# Substitutions in a nanobody against a Marivita BppU N-terminal domain-containing protein

The nanobody covers a patch of strands and neighbouring loops on its target, a BppU N-terminal domain-containing protein from Marivita, of which the sequence here may be one domain. Every structure and binding effect below is predicted, and none has been measured.

Target sequence: MKQNDTGPALAVTLIDIDPFGGEAVVDLKSGSTVVFNMRLRGSQVKKVDRAASVITNSALGEVEYRWSASDTDTPGRYEGEFEVTFADGAVLTYPREGYIPIPIGDDIG

Starting nanobody: QVQLQESGGGLVQPGGSLRLSCAASGSLSSGTSVGWYRQPPGKQREWVATIASRGVLVYADSVKGRFAISRDNAKNTVYLQMNDLKPEDTAVYYCNAEDDDYESWGQGTQVTVSS

The two are predicted to dock like this:
């Protein structure tokens, strides 16, 4: 995506992957909330800090983060994750390992 | 150092399907993200889909519902299943593997959707 873009939303499907490459969507059920975190690679400061995200299909693990202009105003290689709080209070971070790579380019060159 | 090799491209009619493969030369760590990109004729390379590590799938709006990315760790291979192909899907398709330490690109495979 390009610097200062606010569309399209970061729309994702949360999944579990077994050791044999099988996958299943995460059933978020009712009552869950989701936040989005993002930081520049190597930075200790979050560019986006636990910003509210939308559950678009809870049974199918579909969520999205809707960008604000301040989220994308600085080019760089960013790392993202979603944090789900379930109705019973359990908190899980997706992806379970690693991060979502989010490149923001200025494309002038 | 992981090297990537795409395969499975070809000529297909509109509405048809293809399955692209991205084979890695060594083990992909669980933290490695693999993405598919495409370069349509005369246009810049654009992102298509990503499997971020082992827990997040994300698709470009233009392919959501038609394309599916998956990962077979036993084979060190990532797939892009492309269904309901349209002429605008015509492009060279590239796979990319990324983590904190490196980024690798494959050589590309041509997909042509034409009647």
């Amino acid at each position: 995506m390009k610097q200062n873009d606010t569309g399209p939303a970061l729309a994702v499907t949360l999944i579990d992957i077994d050791p044999f490459g099988g996958e299943a969507v995460v059933d978020l059920k009712s009552g869950s909330t989701v936040v989005f975190n993002m930081r520049l690679r190597g930075s200790q400061v979050k560019k986006v800090d636990r910003a509210a995200s939308v559950i678009t299909n809870s049974a199918l693990g579909e969520v999205e983060y809707r960008w604000s202009a301040s989220d994308t105003d600085t080019p760089g290689r960013y790392e993202g994750e979603f944090e789900v709080t379930f109705a019973d209070g359990a908190v899980l971070t997706y992806p379970r390992e690693g991060y979502i790579p989010i490149p923001i380019g200025d494309d002038i060159g | 150092q992981v090297q990537l090799q795409e395969s499975g491209g070809g000529l297909v009619q509109p509405g048809g399907s293809l399955r692209l493969s991205c084979a890695a030369s060594g083990s992909l760590s669980s933290g490695t993200s693999v993405g598919w990109y495409r370069q349509p004729p005369g246009k810049q390379r654009e992102w298509v889909a990503t499997i971020a590590s082992r827990g997040v799938l994300v698709y470009a709006d233009s392919v959501k519902g038609r394309f599916a990315i998956s990962r077979d760790n036993a084979k060190n291979t990532v797939y892009l299943q492309m269904n309901d192909l349209k002429p605008e899907d015509t492009a060279v398709y590239y796979c990319n593997a990324e983590d904190d330490d490196y980024e690798s690109w494959g050589q590309g495979t041509q997909v042509t959707v034409s009647s």

Numbering is sequential along each chain, with no antibody scheme. The binder's CDR2 lies along the target strand from V12 to I15 and against target Y94, P95 and I100. CDR1 meets the target loop around E97, while CDR3 reaches target R41, R77 and Y99. All substitutions are in the binder, and each variant is made from the running best and compared with it.

## R54F and E103W

Q: Is the R54F/E103W variant predicted to be better, worse or tied?

A: Much worse. In CDR2, R54 rests against target I17, and in CDR3, E103 grazes target R77. Both charged side chains become aromatic, and no reliable pose emerges, so contacts cannot explain the loss. The starting design remains the running best.

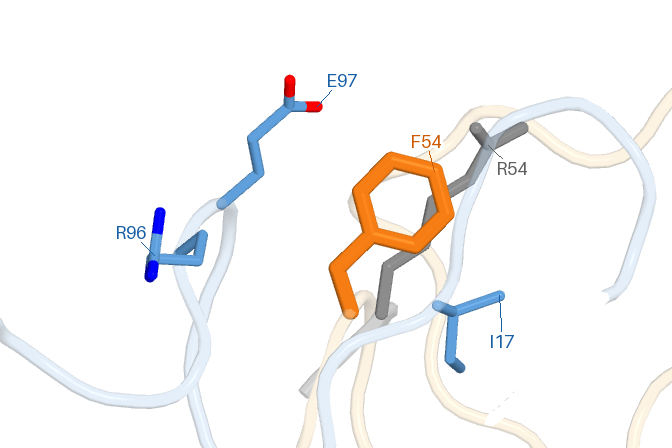
R54F beside target I17, R96 and E97, with the old side chain grey, the new one orange and target residues blue. Dashes in these pictures mark polar contacts in a single prediction; a bond that most other predictions lack is treated as absent in the text.

## Y59I and E98W

Q: What is the expected binding outcome of Y59I with E98W?

A: Probably greatly diminished binding. Y59 in CDR2 only brushes target A11, whereas E98 in CDR3 forms salt bridges with target R41 and R77. Tryptophan cannot pair with those charges, a plausible cost, though the variant's placement is too uncertain to check. Neither substitution is kept.

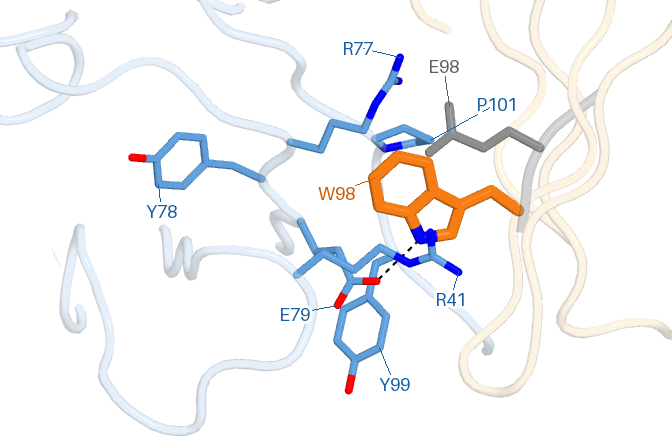
E98W with target R41, R77, Y99 and P101.

## G31E and G55M

Q: Is the G31E/G55M variant a weaker or stronger partner for the target?

A: Much stronger, the prediction suggests. G55 in CDR2 offers only a backbone hydrogen bond to target I15. Methionine keeps it and adds a flexible, nonpolar side chain against target Y94, P95 and R96, probably covering unused surface. In CDR1, E31 leans on target E97, which glycine only skimmed. Binder R54 also gains a salt bridge with target E23, and binder V56 reaches target L14. Both substitutions enter the running best.

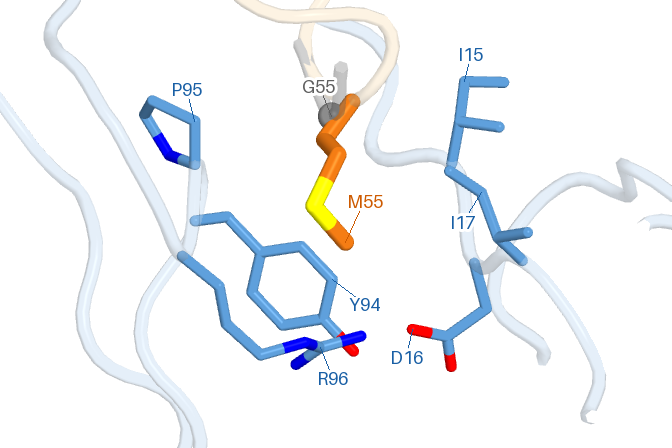
G55M with target I15, Y94, P95 and R96.

## S33T and L57F

Q: Do S33T and L57F favour predicted binding or disfavour it?

A: They strongly disfavour it. S33 in CDR1 hydrogen-bonds to the backbone of target Y99. L57 in CDR2 pairs its backbone with target T13 and lies against target I15. Both replacements add bulk, but without a trustworthy pose, crowding is only a guess. Both are dropped.

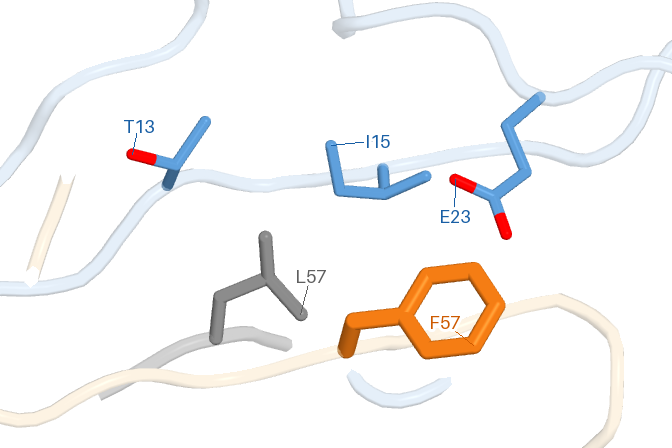
L57F with target T13, I15 and E23.

## A52S and R54L

Q: Which predicted tag fits A52S with R54L: better, worse or tie?

A: Worse, by a wide margin. In CDR2, serine puts a hydroxyl where A52 meets the nonpolar target I100, and leucine removes the charge that pairs R54 with target E23. Either could hurt, and the complex is too uncertain to separate them. The running best stands.

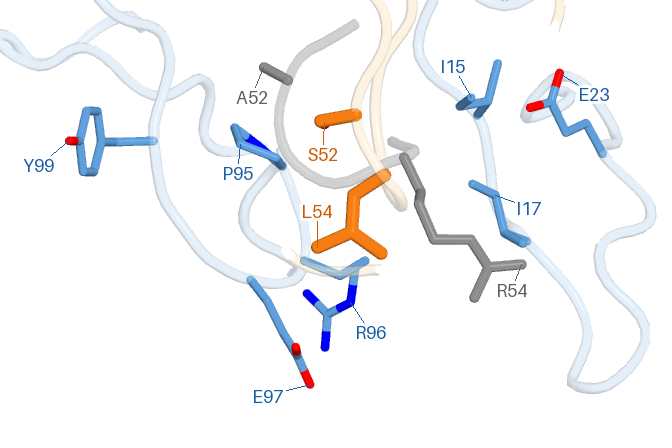
R54L and A52S with target I17, E23, P95 and Y99.

## M55G and V58L

Q: How is binding expected to change with M55G and V58L?

A: It probably falls sharply. Glycine retains the backbone bond to target I15 but gives up methionine's contacts with target Y94, P95 and R96. Further along CDR2, L58 adds target L10 and I100 to valine's contact with target V12. Binder V56 loses target L14, and binder E98 its hydrogen bond to target Y99. The extra reach at 58 apparently cannot offset these losses, and the variant is discarded.

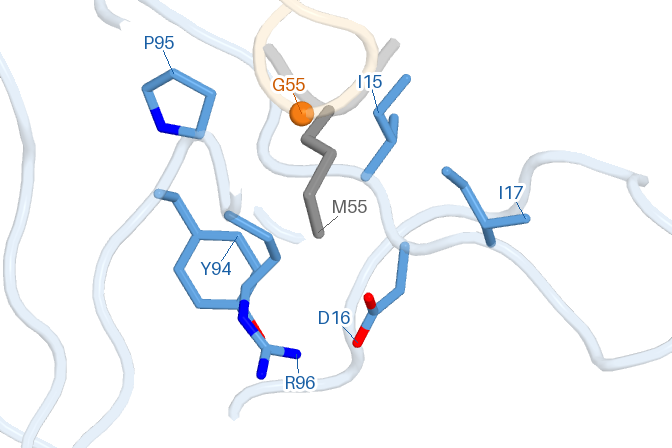
M55G with target I15, Y94, P95 and R96.

## V58T and Y59N

Q: Do V58T and Y59N make a weaker or stronger partner?

A: A far weaker one, by prediction. Threonine resembles valine in shape but brings a hydroxyl to the nonpolar contact with target V12. Asparagine replaces a ring that hardly meets target A11. Polarity may suit this stretch poorly, although no dependable pose supports that reading. Neither is retained.

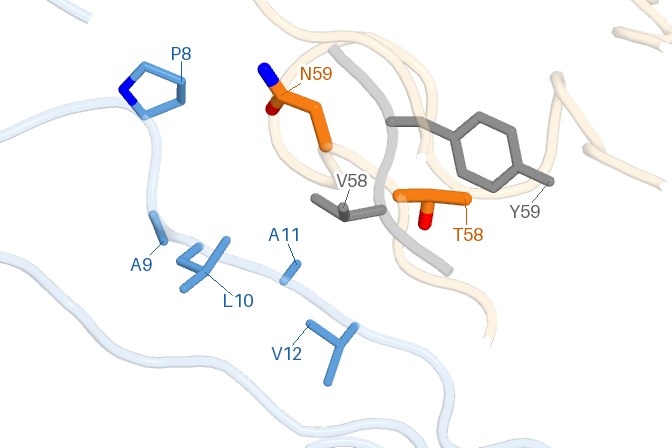
V58T and Y59N with target L10, A11 and V12.

## S53Q and L57H

Q: Does the model favour or disfavour S53Q with L57H?

A: It disfavours the pair. In CDR2, S53 touches target P95 and hydrogen-bonds to the backbone of target E97. Glutamine keeps both contacts and also bonds to the backbone of target R96. H57 preserves leucine's contacts with target T13 and I15, while binder V56 loses target L14. The added contacts bring no gain, perhaps because glutamine is bulky here or histidine too polar beside an isoleucine. Both are left behind.

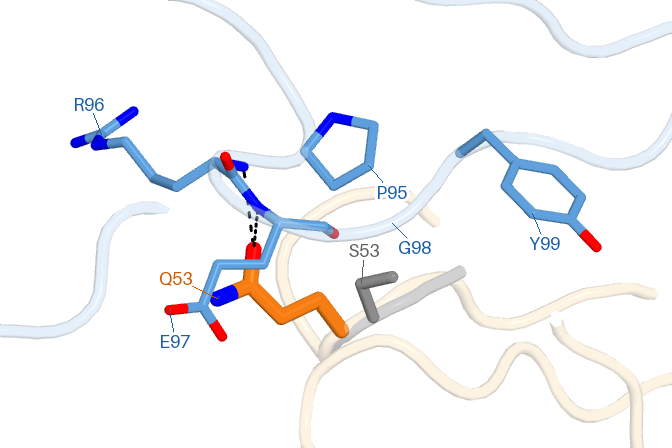
S53Q with target P95, R96 and E97.

## E98Y and D99Y

Q: Better, worse or tie: what is predicted for E98Y with D99Y?

A: Worse. Tyrosine at 98 still touches target R41 and P101 and hydrogen-bonds to the arginine, but both salt bridges vanish. Tyrosine at 99 has no lasting target contact, whereas aspartate's backbone bonded to target Y99. Neutral rings seem a poor trade beside two arginines. The running best is unchanged.

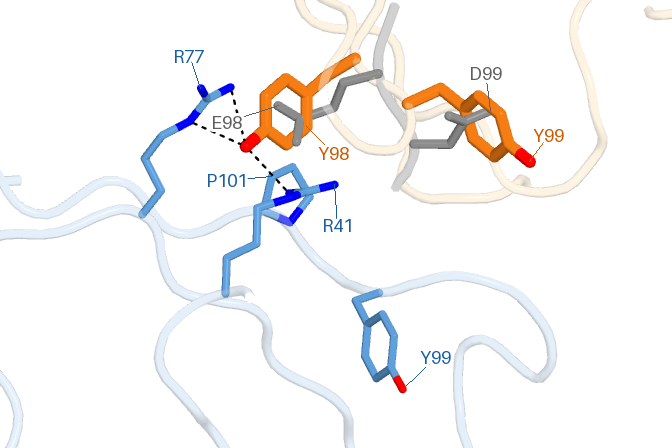
E98Y and D99Y with target R41, R77, Y99 and P101.

## A52S and S53F

Q: What binding outcome is expected from A52S with S53F?

A: Probably a large loss. Serine again brings polarity to target I100, while phenylalanine replaces a small hydrogen-bonding side chain beside target P95 and E97. The ring may not fit, but the binder cannot be placed with confidence. Neither substitution stays.

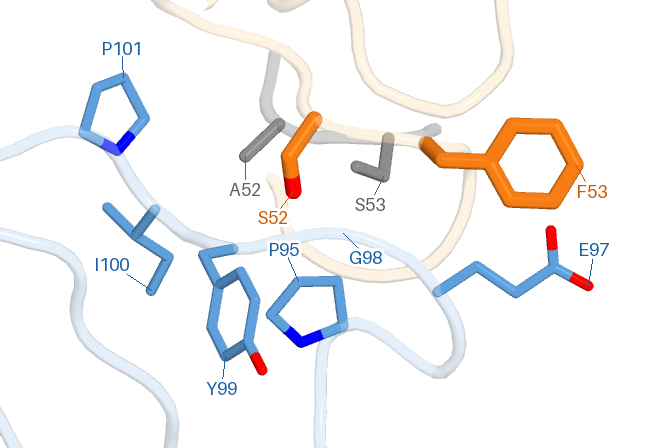
S53F and A52S with target P95, E97, Y99 and I100.

## S30Y and S53Y

Q: Is the S30Y/S53Y variant a weaker or stronger partner?

A: Much weaker, it appears from the prediction. Both serines hydrogen-bond to target E97, S53 through that residue's backbone. Tyrosine also has a hydroxyl, but holds it much further out, probably too far to make the same bonds. No convincing pose is found, and both are set aside.

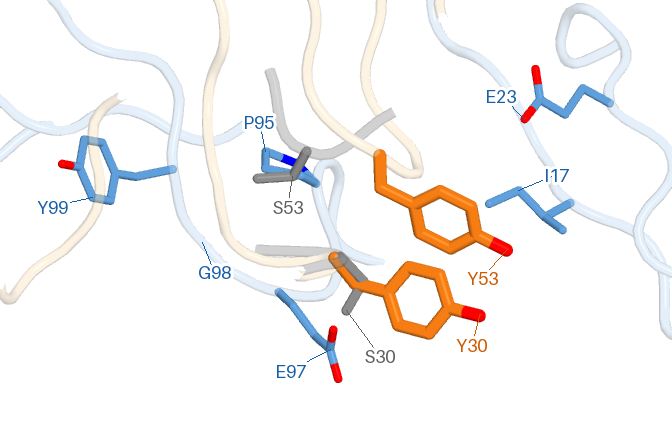
S53Y and S30Y, laid onto the earlier design's pose, with target P95, E97 and Y99.

## E31G and V58M

Q: Do E31G and V58M favour or disfavour modelled binding?

A: They favour it. M58 keeps valine's contact with target V12 and extends to target I100, a nonpolar pair that should suit a flexible, greasy side chain. Glycine at 31 only skims target E97, G98 and Y99, and removes an acid from beside an acid. Binder V56 loses target L14. Both substitutions join the running best, and improving without E31 hints that M55 drove the earlier gain.

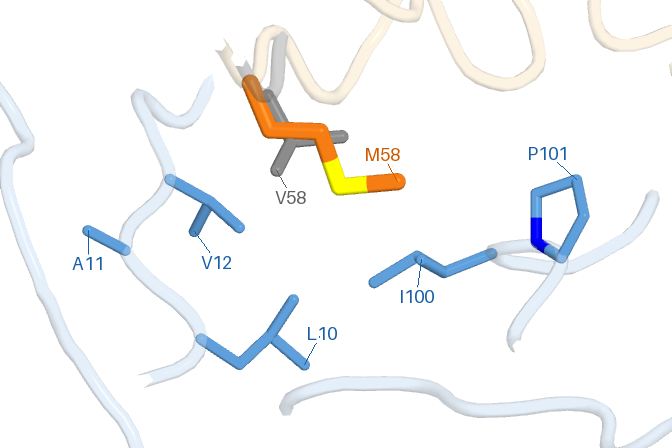
V58M with target L10, V12 and I100.

## G31R and S33Y

Q: Which tag does the prediction give G31R with S33Y: better, worse or tie?

A: Far worse. R31 settles against target G98 without forming a salt bridge. Y33 still touches target P101 but lacks serine's hydrogen bond to the backbone of target Y99. Binder A52 loses target I100 and binder E98 loses target Y99, suggesting that the added bulk displaces neighbours. A new salt bridge from framework K64 to target E62 does not rescue the variant, which is dropped.

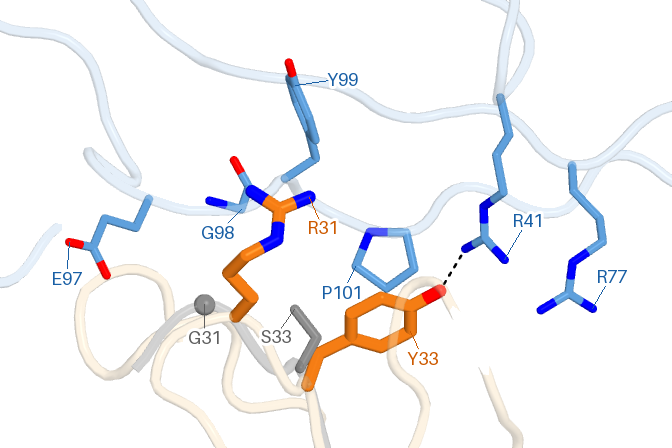
S33Y and G31R with target E97, G98, Y99 and P101.

## V56N and D99N

Q: What is the expected effect of V56N with D99N on binding?

A: Probably a steep decline. V56 nestles among target V12, Y94, P95 and I100, whereas the polar asparagine makes only glancing contacts. Its neighbours M55 and L57 lose their backbone bonds to target I15 and T13. N99 keeps the backbone bond to target Y99 and adds one to target R41, so position 56 is the likelier cause. The pair is not carried forward.

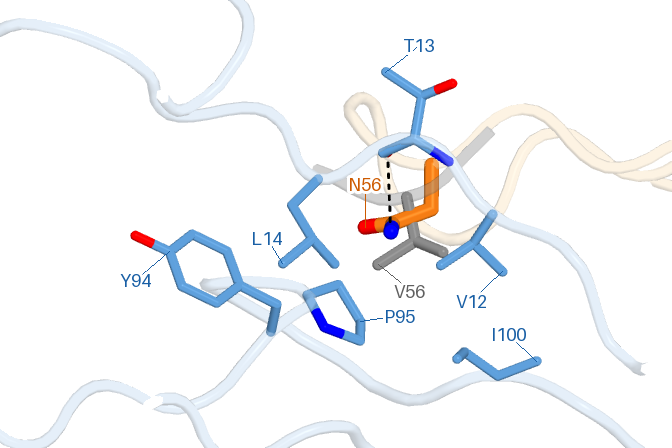
V56N with target V12, L14, Y94, P95 and I100.

## M55I and V56W

Q: Do M55I and V56W give a weaker or stronger partner?

A: A much weaker one is predicted. Isoleucine is shorter and more branched than the methionine lying against target Y94, P95 and R96. Tryptophan is far larger than the valine between target V12 and I100. Both are nonpolar, so shape may be the problem, though the pose is unresolved. The running best holds.

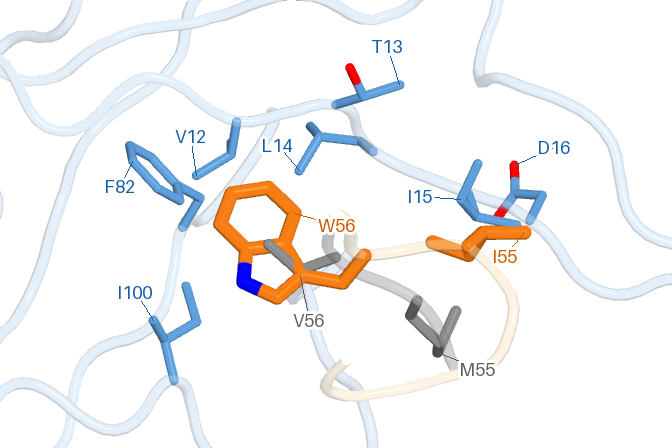
V56W and M55I, laid onto the earlier design's pose, with target V12, L14, I15 and I100.

## L57G and Y59N

Q: Is predicted binding favoured or disfavoured by L57G with Y59N?

A: Heavily disfavoured. Glycine keeps the backbone bond to target T13 but loses leucine's contact with target I15, and may loosen the strand. N59 just brushes target A11, where tyrosine has no stable contact. Framework D61 gains target P8, while binder E98 loses target P101. Both substitutions are discarded.

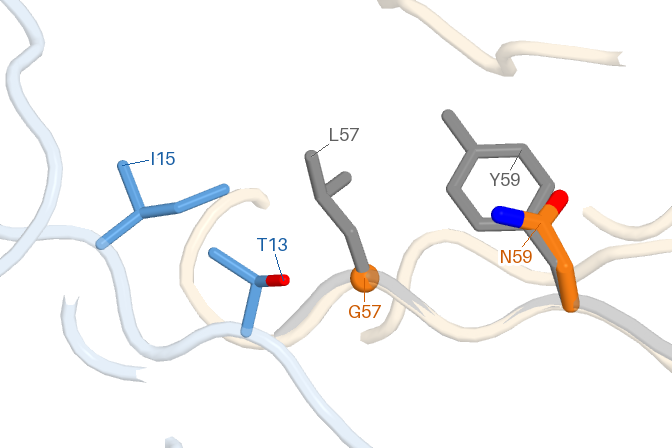
L57G and Y59N with target T13 and I15.

## G31R and M58W

Q: Is G31R with M58W predicted to be better, worse or a tie?

A: Worse. Tryptophan adds target L10 and I102 to methionine's contacts with target V12 and I100. R31 lies against target E97 and G98, again without a salt bridge. Binder E98 loses its hydrogen bond to target Y99, but otherwise the contacts do little to explain the decline. Neither is kept.

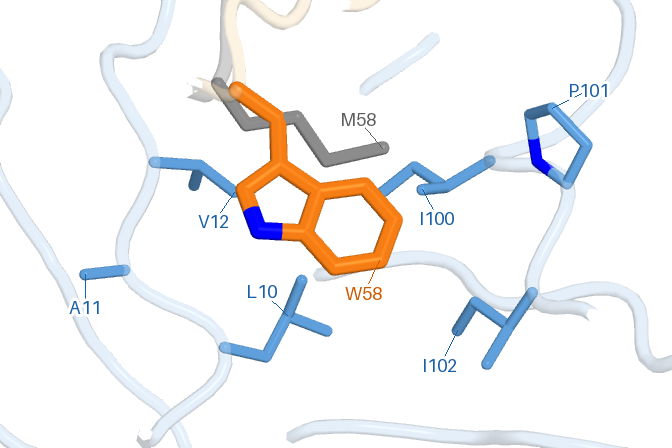
M58W with target L10, V12, I100 and I102.

## S53G and D99N

Q: What should be expected of binding with S53G and D99N?

A: Probably an improvement. Glycine gives up serine's hydrogen bond to target E97 and only lightly meets the loop, yet binder V56 regains target L14. Removing the side chain may let CDR2 settle closer. N99 keeps the backbone bond to target Y99 and sheds a charge from an acidic CDR3. The credit cannot be divided, and both enter the running best.

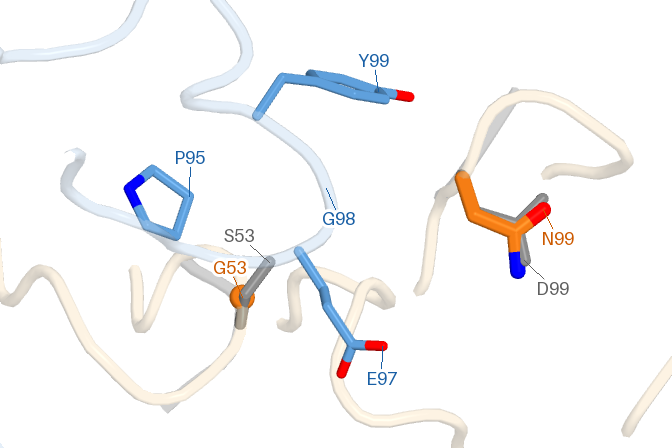
S53G and D99N with target P95, E97, G98 and Y99.

## S30V and S33R

Q: Is the S30V/S33R variant a weaker or stronger partner for the target?

A: Far weaker, as modelled. V30 touches target E97 but cannot make serine's hydrogen bond. R33 loses the bond to the backbone of target Y99 and brings a positive charge near target R41. Binder E98 also loses target Y99 and P101. Lost bonds and repulsion probably both contribute, and neither substitution is adopted.

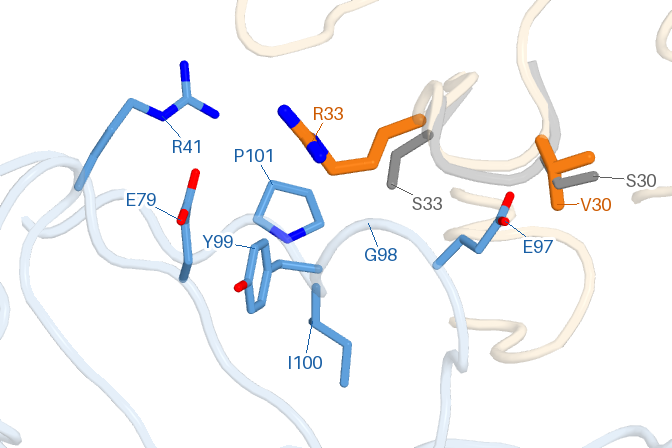
S33R and S30V with target R41, E97, Y99 and P101.

## The final design: S53G, G55M, V58M and D99N

The best design overall has this sequence: QVQLQESGGGLVQPGGSLRLSCAASGSLSSGTSVGWYRQPPGKQREWVATIAGRMVLMYADSVKGRFAISRDNAKNTVYLQMNDLKPEDTAVYYCNAENDDYESWGQGTQVTVSS

It is predicted to bind far better than the start, and its interface is modelled with confidence.

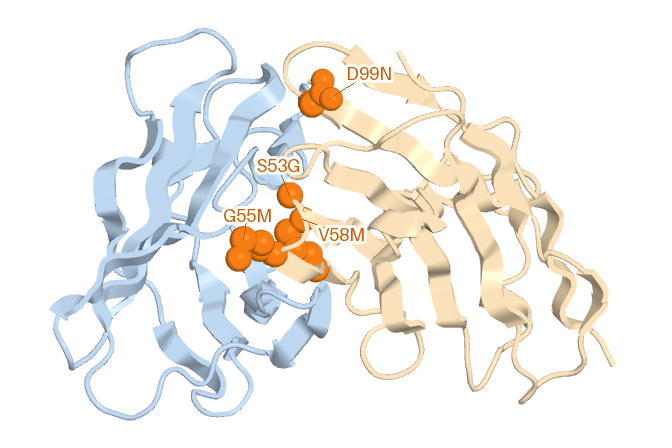
The whole final complex, with the target pale blue, the binder pale orange and side chains that differ from the start as orange spheres.

## What this target wants from a binder

Because substitutions came in pairs, preferences at single positions are inferences. The predictions favour a CDR2 that pairs its backbone with target T13 and I15 and presents nonpolar side chains of moderate size. That means methionine at 55 against target Y94, P95 and R96, valine at 56 among target V12, L14 and I100, leucine at 57 over target I15, and methionine at 58 reaching target V12 and I100. Binder R54 stays beside target I17.

Along the target loop from P95 to Y99 and the residues just beyond, they favour small binder residues: glycine at 31 and 53, alanine at 52, and hydrogen-bonding serines at 30 and 33. In CDR3 they favour glutamate at 98, facing target R41 and R77, with E103 also pairing with target R77 and asparagine accepted at 99.

They disfavour aromatic rings in place of small or charge-paired residues, polar groups at 52 and from 56 to 58, and positive charge near target R41. Extra contacts alone are a poor guide to predicted binding.